# Substitutions in a minibinder against a NERD domain protein

The target is a NERD domain-containing protein from Pseudomonadota, possibly a single domain of it: MTPGERRFGRRLESHLEDDYLCWYDVPVGPNRVHPDFIVFHPRRGLLVLEVKDWKLDSIQSIDRASVTLLTPKGLRRAVNPLEQARQNVFSVIQLFEGDPVLTVGEREHYQGRLLFPWGYGLVLANISRDVFQSTDLGQVLQPSMVICRDEITGAARELCSQRCR

The starting design is an 82-residue minibinder: DWLEDLKLVLKKKGIPAIAYVVYNKKKKQNEVVVKFISRKGNTSTAAYPVAKLESKDGEENFKDLIIDVKAYYHIFKARVAQ

In silico complex, binder last:
Amino acid sequence: MTPGERRFGRRLESHLEDDYLCWYDVPVGPNRVHPDFIVFHPRRGLLVLEVKDWKLDSIQSIDRASVTLLTPKGLRRAVNPLEQARQNVFSVIQLFEGDPVLTVGEREHYQGRLLFPWGYGLVLANISRDVFQSTDLGQVLQPSMVICRDEITGAARELCSQRCR
Amino acid sequence: DWLEDLKLVLKKKGIPAIAYVVYNKKKKQNEVVVKFISRKGNTSTAAYPVAKLESKDGEENFKDLIIDVKAYYHIFKARVAQ
Repeated sequence: MTPGERRFGRRLESHLEDDYLCWYDVPVGPNRVHPDFIVFHPRRGLLVLEVKDWKLDSIQSIDRASVTLLTPKGLRRAVNPLEQARQNVFSVIQLFEGDPVLTVGEREHYQGRLLFPWGYGLVLANISRDVFQSTDLGQVLQPSMVICRDEITGAARELCSQRCR
Repeated sequence: DWLEDLKLVLKKKGIPAIAYVVYNKKKKQNEVVVKFISRKGNTSTAAYPVAKLESKDGEENFKDLIIDVKAYYHIFKARVAQ
């Protein structure tokens, strides 16, 4: 567990209501991907999050598919974490879609639709919203799907309301 | 009785879990606990406030509990399958 994951996990634990379920680093789906966080409420829905401890200066380039980071060991290329979160939420959805208790399979021409909303997002544990906005990161990381360092406490509260709208 | 209904759901759905009520001293509330047990002996628990099940909205909250139990079970199976 990285420092950013630990910090975010503690904020979730202290701010989510007792009827939320939260998991860290669970292998899901046929490819056994490991979402950083899975957050679930039966009415407010499913949210899958990736957490990155990036420093702004480490980001050398980013597009929709990938990011190149300058680390102490040199340049490292990785999957864009927001794209990774998108893939992860579909892996979790596949676990649920086979269960008639979790779906609306009684509609005449529709099967496998979940009873609750779902989404995904990215937590930038070391980048404030002001810093994020001062860059062009928002061109490839949709700002509404990003939780910045200064927003972690408020985001736990907002996650509860955003899914039910 | 919602607890007996929950136990029946677990049995009918073939979920390898037991359900019981405990007092959570840290949160100062009674909780129903669903303890999942794998064939390998791994265990995991989910908890839900008893007060919500005994409230005016208890029937709706029981439906929520069943959804929670099923979601938790799928994640539990994924975790222990490795």

The site centres on a hydrophobic patch that includes the target's Leu21, Trp23, Phe40, Leu95 and Phe96. Around it lie the charged target residues Asp18, Asp19, Arg43 and Asp99. The binder lays its third helix across the patch, while its strands and neighbouring residues meet the target loop carrying Asp18 and Asp19.

Nothing here has been measured: all structures and effects on binding are computed. Each mutant is compared with the parent sequence, meaning the best design up to that point.

## Lys13 to Met

What happens when Lys13, a first-helix residue that only grazes the target's Val101, becomes Met?

The result is a large predicted loss, and Lys13 stays. The mutant cannot be placed on the target with confidence, and so marginal a contact does not explain why.

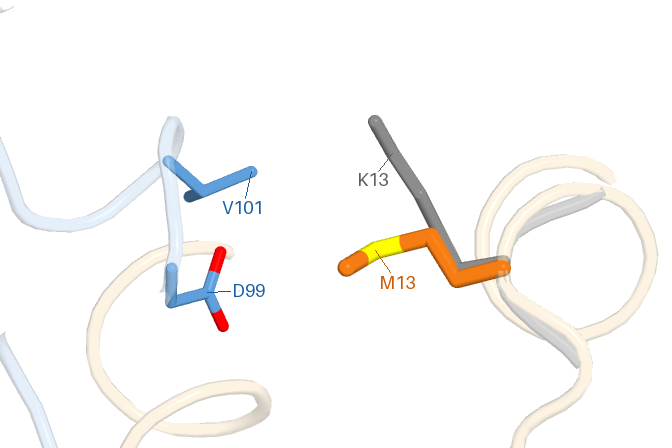
Lys13 to Met, overlaid on the parent's pose, with the old side chain in gray, the new one in orange and target Asp99 and Val101 in blue. Here and below, any dashes link polar atoms that lie close in one sampled model; the text follows the consensus of the predictions, so the two can differ.

## Asp64 to Glu

Asp64, in the binder's third helix, rests against the target's Pro42 and Arg43 and forms a salt bridge with the arginine. How does Glu compare?

It is computed to be highly unfavorable, so the parent sequence stands. No reliable binding arrangement emerges. Glu keeps the charge but adds a methylene group, which suggests that side-chain length matters here.

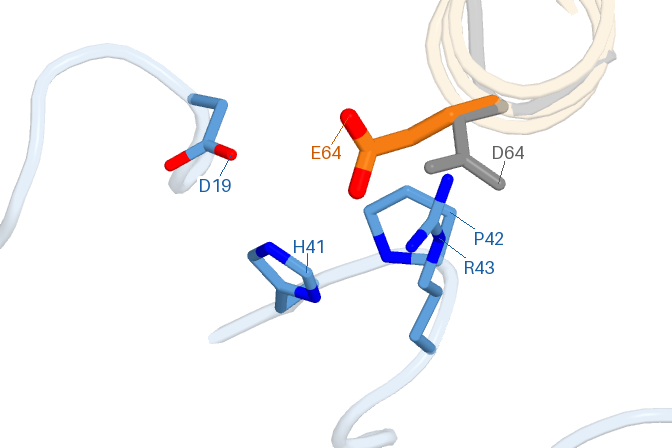
Asp64 to Glu, overlaid on the parent's pose, with target Asp19, His41, Pro42 and Arg43.

## Arg79 to Glu

Near the end of the same helix, Arg79 lies against the target's Val26. What does reversing its charge with Glu do?

It brings a predicted gain, and Glu79 enters the parent sequence. The new side chain touches target Pro27 as well as Val26, while the binder's Ile75 shifts from target Val26 to Ile38. The helix end may fit better, although no new salt bridge appears to explain a preference for negative charge.

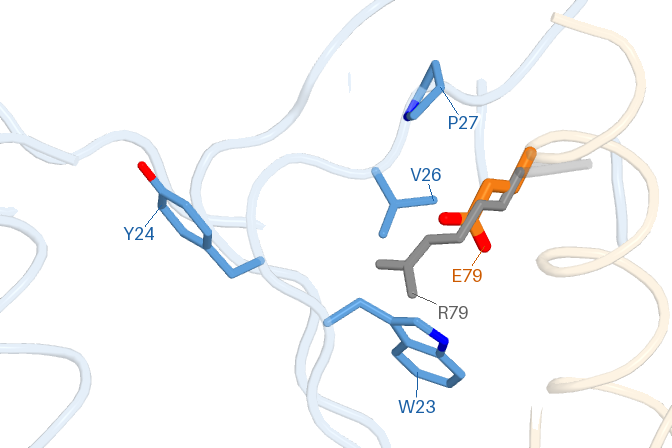
Arg79 to Glu, with target Trp23, Tyr24, Val26 and Pro27.

## Asp64 to Arg

What if Asp64, which sits on the target's Pro42 and pairs with its Arg43, changes to Arg?

This mutant is expected to be a much weaker binder and is set aside. Arg64 still reaches the same target residues, but it puts a positive charge beside Arg43. Trading a salt bridge for repulsion is the likely cause. The binder also loses contact between its Lys52 and target Asp19, and between its Ile75 and target Ile38.

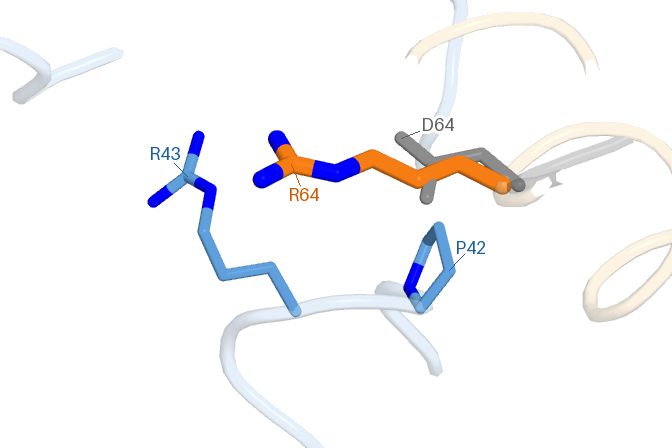
Asp64 to Arg, with target Pro42 and Arg43.

## Lys27 to Glu

From a binder loop, Lys27 leans on the target's Asp18 and makes a salt bridge to it. How does Glu fare in its place?

By the score it is far inferior, and Lys27 is retained. Glu27 sets one carboxylate near another, so an attraction to target Asp18 probably becomes a repulsion. The binder's Lys52 and Ile75 lose the same contacts as in the previous mutant.

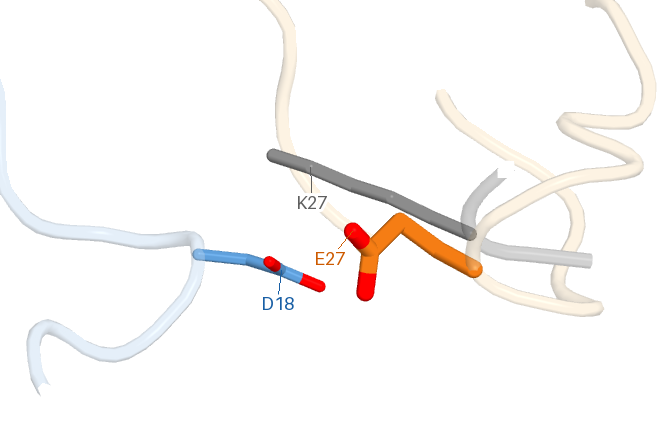
Lys27 to Glu, with target Asp18.

## Ala78 to Tyr

What follows when Ala78, whose methyl group meets the target's Leu95 from the third helix, becomes Tyr?

A large loss is predicted, leaving the parent sequence unchanged. The modelled complex is too uncertain to read contacts from. Plausibly, the helix runs too close to the target here to accommodate an aromatic ring.

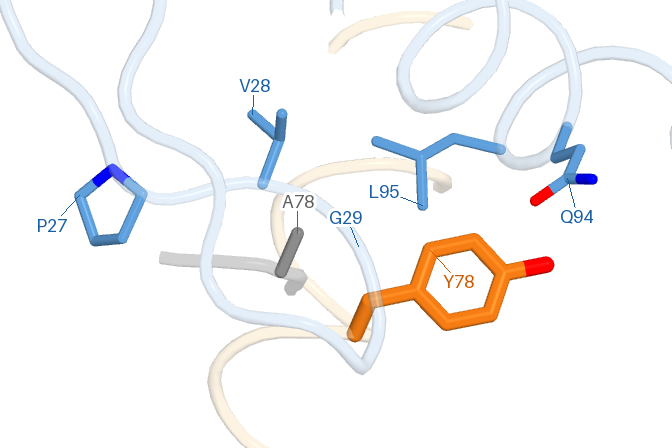
Ala78 to Tyr, overlaid on the parent's pose, with target Pro27, Val28, Gly29, Gln94 and Leu95.

## Ala46 to Met

Ala46, on the binder's third strand, has no consistent contact with the target. Does changing it to Met matter?

The substitution is computed to be favorable and is carried forward. Met46 reaches the target's Leu21, which the binder's Asp68 and Tyr72 already touch. Its long, flexible, nonpolar side chain probably extends the hydrophobic interface across a gap that Ala cannot span.

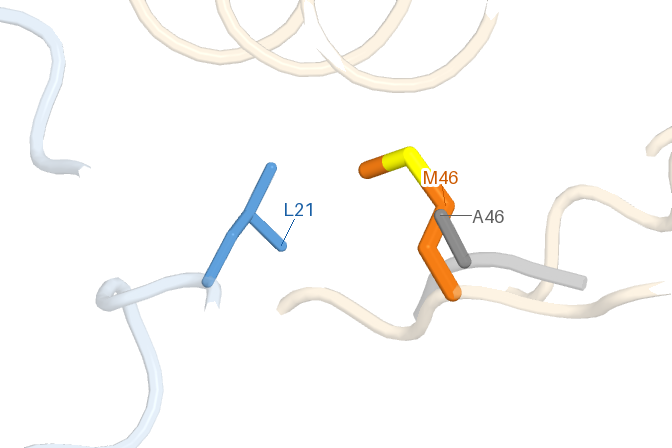
Ala46 to Met, with target Leu21.

## Tyr72 to Asn and His74 to Val

In the third helix, Tyr72 covers the target's Leu21 and Trp23. His74 lies against target Leu95, Phe96 and Asp99, hydrogen bonding to Asp99 and the Leu95 backbone. What comes of combining Tyr72 to Asn with His74 to Val?

The pair is far inferior by the score, and neither is kept. No dependable placement is found. Asn presumably gives up hydrophobic coverage, and a Val side chain cannot hydrogen bond, but their shares of the loss cannot be separated.

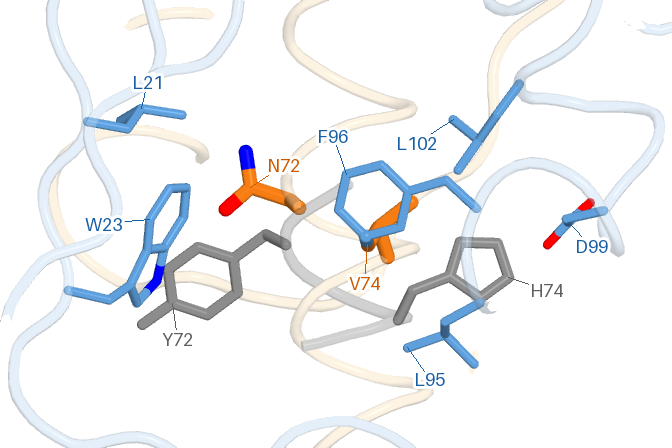
Tyr72 to Asn and His74 to Val, with target Leu21, Trp23, Leu95, Phe96, Asp99 and Leu102.

## Asp64 to Glu, alongside Met46 and Glu79

The binder's Asp64 still contacts target Pro42 and pairs with Arg43. How does Glu behave there now that the parent sequence carries Met46 and Glu79?

A weaker binder is expected, though the drop is less severe than before, and Asp64 remains. This time Glu64 is modelled with the same packing and salt bridge as Asp. The contacts therefore do not explain the loss, although the longer side chain may hold that geometry less comfortably.

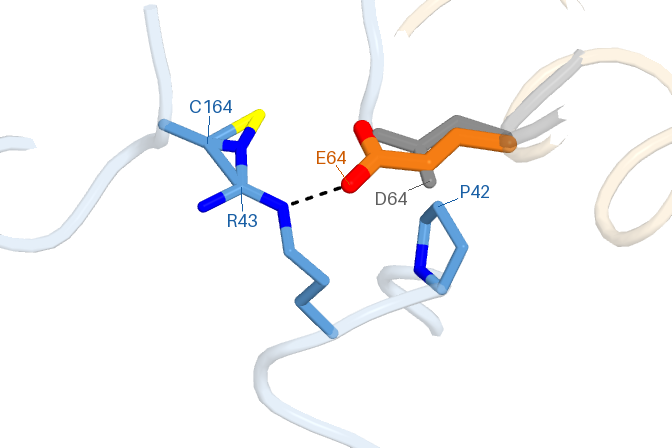
Asp64 to Glu, with target Pro42, Arg43 and Cys164.

## His74 to Lys and Glu79 to Leu

The binder's His74 touches target Leu95, Phe96 and Asp99, with hydrogen bonds to Asp99 and the Leu95 backbone, while its Glu79 rests on target Val26. What is the effect of His74 to Lys together with Glu79 to Leu?

The combination is computed to be very unfavorable and is dropped. Its position on the target is uncertain. Lys may be a poor mimic of histidine's compact polar ring, but Leu79 could also be responsible.

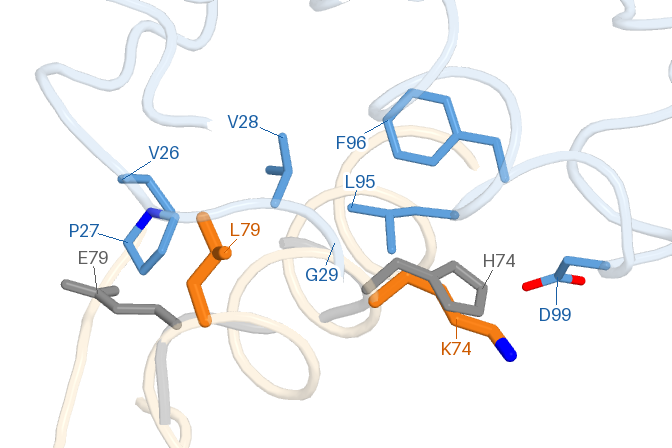
His74 to Lys and Glu79 to Leu, overlaid on the parent's pose, with target Val26, Pro27, Val28, Gly29, Leu95, Phe96 and Asp99.

## Ile75 to Leu

Ile75 points from the third helix toward the target's Trp23, Val26 and Phe96. Does its isomer Leu behave differently?

Leu gives a predicted loss, so Ile75 stays. Leu75 keeps target Trp23 and Phe96 and exchanges Val26 for Ile38 and Leu95. Meanwhile the binder's Met46 leaves target Leu21, and target Leu95 loses both its contact with binder Ala78 and its backbone hydrogen bond to binder His74. The different branching may shift the binder at the expense of contacts elsewhere.

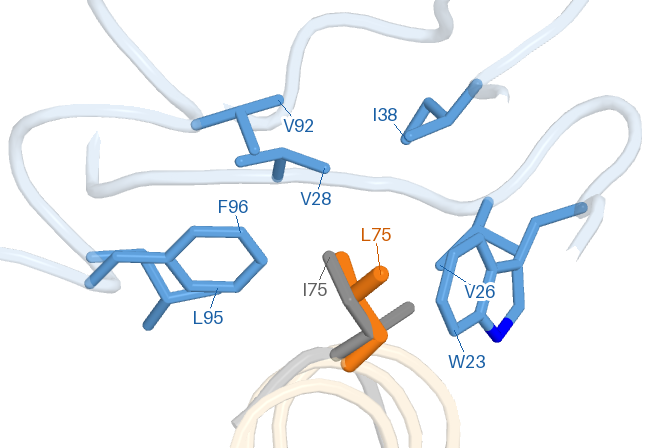
Ile75 to Leu, with target Trp23, Val26, Val28, Ile38, Val92, Leu95 and Phe96.

## Asp68 to Ser and Lys70 to Ser

Also in the third helix, Asp68 sits against the target's Leu21 and Pro42. Lys70 lies along target Val101 and Leu102 and forms a salt bridge with Asp99. What happens when both become Ser?

The mutant is superior by the score and becomes the parent sequence. Ser68 only brushes target Leu21, Phe40 and Pro42. Ser70 keeps the nonpolar contacts without the salt bridge, and the binder's Glu79 again touches target Pro27. Taking a carboxylate away from a hydrophobic surface may lower the cost of shedding water, but neither substitution can be credited alone.

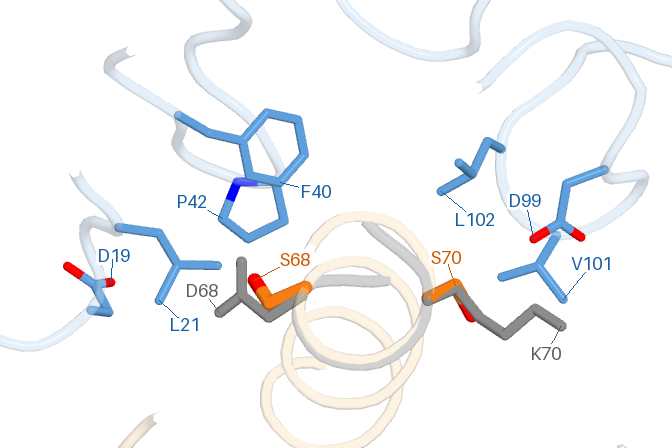
Asp68 to Ser and Lys70 to Ser, with target Asp19, Leu21, Phe40, Pro42, Asp99, Val101 and Leu102.

## Gln29 to Glu and His74 to Asn

Gln29, on the binder's second strand, hydrogen bonds to target Asp18. The binder's His74 retains its packing and hydrogen bonds around target Leu95, Phe96 and Asp99. How do Gln29 to Glu and His74 to Asn fare together?

Predicted binding is about the same, and the parent sequence is kept. Glu29 replaces its hydrogen bond with a like charge near target Asp18. Asn74 still touches target Leu95 and Phe96 and bonds to Asp99, though not to the backbone. The binder's Ile67 moves from target Leu102 to Phe116. Asn may preserve enough of histidine's role, although opposing effects of the substitutions could also cancel.

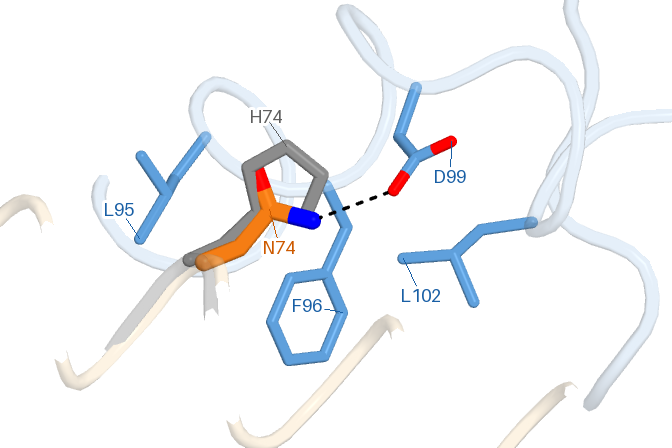
His74 to Asn, with target Leu95, Phe96, Asp99 and Leu102.

## Ile66 to Met

What does Met do in place of Ile66, a third-helix residue that just skims the target's Val101?

It is computed to be roughly neutral and is not adopted. Met66 makes the same faint contact, so this position probably contributes little to the interface with either residue.

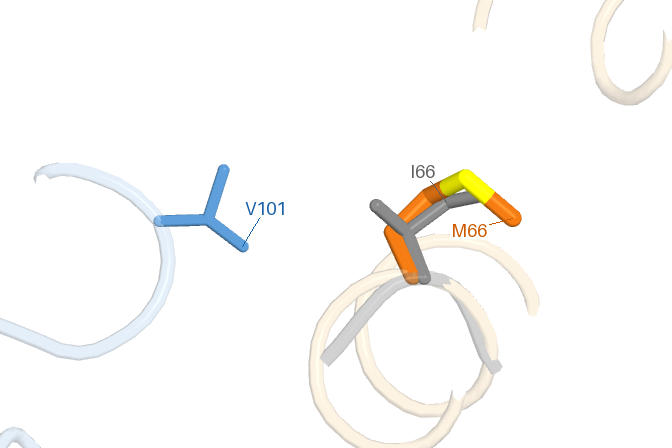
Ile66 to Met, with target Val101.

## Tyr72 to Met

The binder's Tyr72 rests on target Leu21 and Trp23. What changes when it becomes Met?

The mutant is about level by the score, and Tyr72 stays. Met72 covers the same target residues, suggesting that nonpolar bulk matters more here than the aromatic ring or its hydroxyl group.

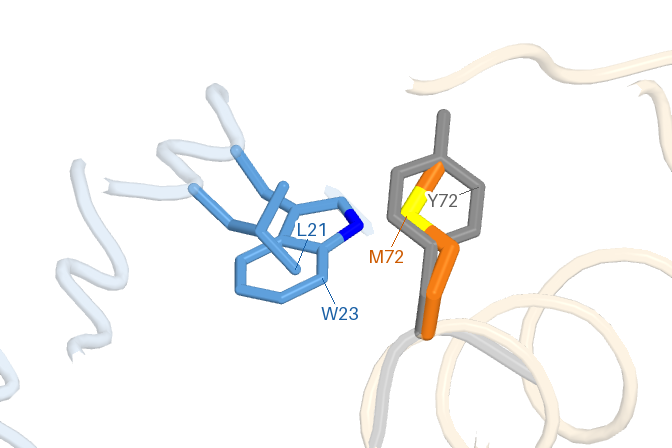
Tyr72 to Met, with target Leu21 and Trp23.

## Lys13 to Tyr

In the current parent sequence, Lys13 has only glancing contact with target Asp99 and Val101. How does Tyr compare?

Little change in binding is expected, so Lys13 remains. Tyr13 settles against target Val101, and the binder's Ile67 picks up target Phe116. Lysine is evidently not required in this background. The contacts do not explain why Met fares so differently in the starting design.

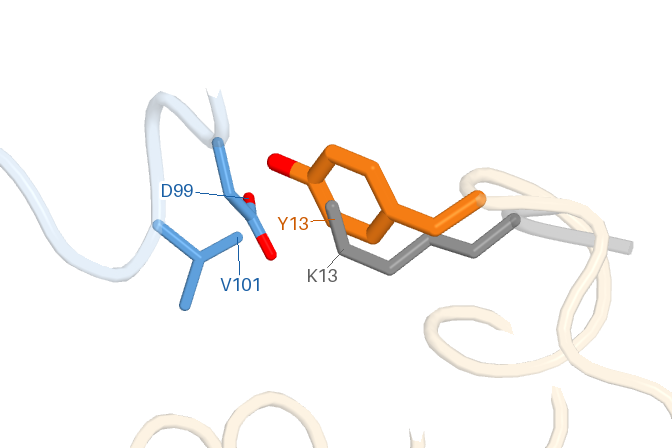
Lys13 to Tyr, with target Asp99 and Val101.

## Ile75 to Phe

The binder's Ile75 now touches target Trp23 and Phe96. What is the effect of the larger Phe?

Neither a clear gain nor a clear loss is predicted, and Ile75 is retained. Phe75 adds target Val26, Val28 and Ile38, while the binder's Ile67 gains target Leu115 and its Ala78 moves from target Leu95 to Pro27. However, binder Ser70 leaves target Leu102, and binder His74 loses its backbone hydrogen bond. The extra packing may offset these losses. Unlike Leu, Phe also leaves the binder's Met46 contact intact.

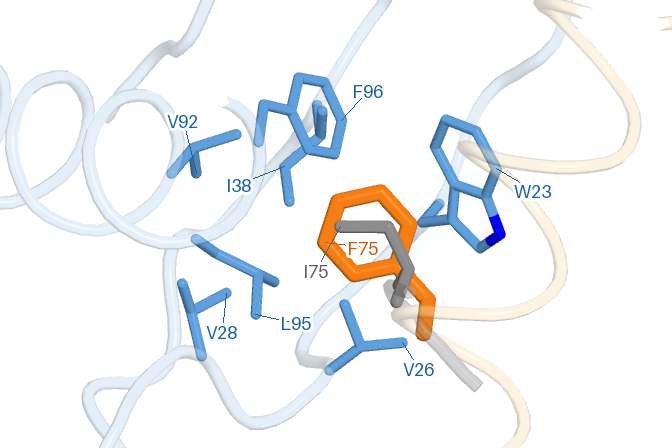
Ile75 to Phe, with target Trp23, Val26, Val28, Ile38, Val92, Leu95 and Phe96.

## The resulting design

The best design carries Ala46 to Met, Asp68 to Ser, Lys70 to Ser and Arg79 to Glu. It is far superior to the start by the score, and its interface is predicted with confidence.

Its sequence is: DWLEDLKLVLKKKGIPAIAYVVYNKKKKQNEVVVKFISRKGNTSTMAYPVAKLESKDGEENFKDLIISVSAYYHIFKAEVAQ

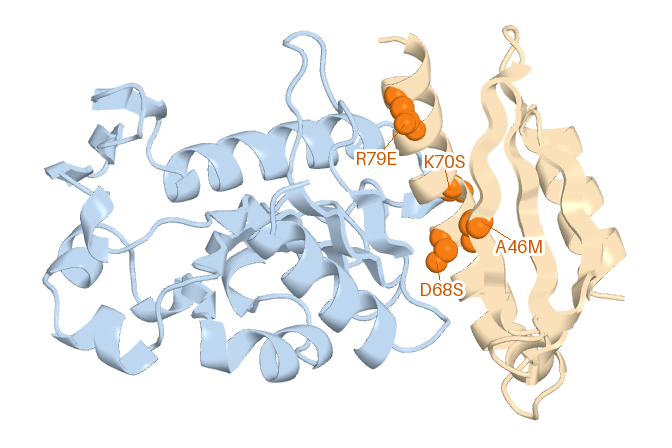
The whole final complex, with the target in pale blue, the binder in pale orange and the side chains that differ from the start as orange spheres.

## What this target wants from a binder

The predictions favor a helix with a closely fitted nonpolar face. The binder's Ile67, Ala71, Tyr72 and Ile75 cover the patch around target Leu21, Trp23, Phe40 and Phe96, and its Met46 extends that coverage from a strand. Binder position 72 accepts Tyr or Met, while position 75 accepts Ile or Phe more readily than Leu. Position 78 strongly prefers the small Ala to Tyr.

At the rim, they favor complementary charges: binder Lys27 opposite target Asp18, and the short Asp64 opposite target Arg43. The binder's Lys52 also pairs with target Asp19, though no mutant tests it. Binder position 74 appears to suit a compact residue that can hydrogen bond to target Asp99, such as His or possibly Asn. Glu is preferred to Arg at position 79, and Ser at both 68 and 70 is preferred to the original charged pair.

The predictions argue against reversing the binder's charge at 27 or 64, lengthening Asp64 or crowding position 78. They also disfavor Val74 combined with Asn72, and Lys74 combined with Leu79. An added contact does not guarantee a predicted gain, so each is best judged by what happens across the rest of the interface.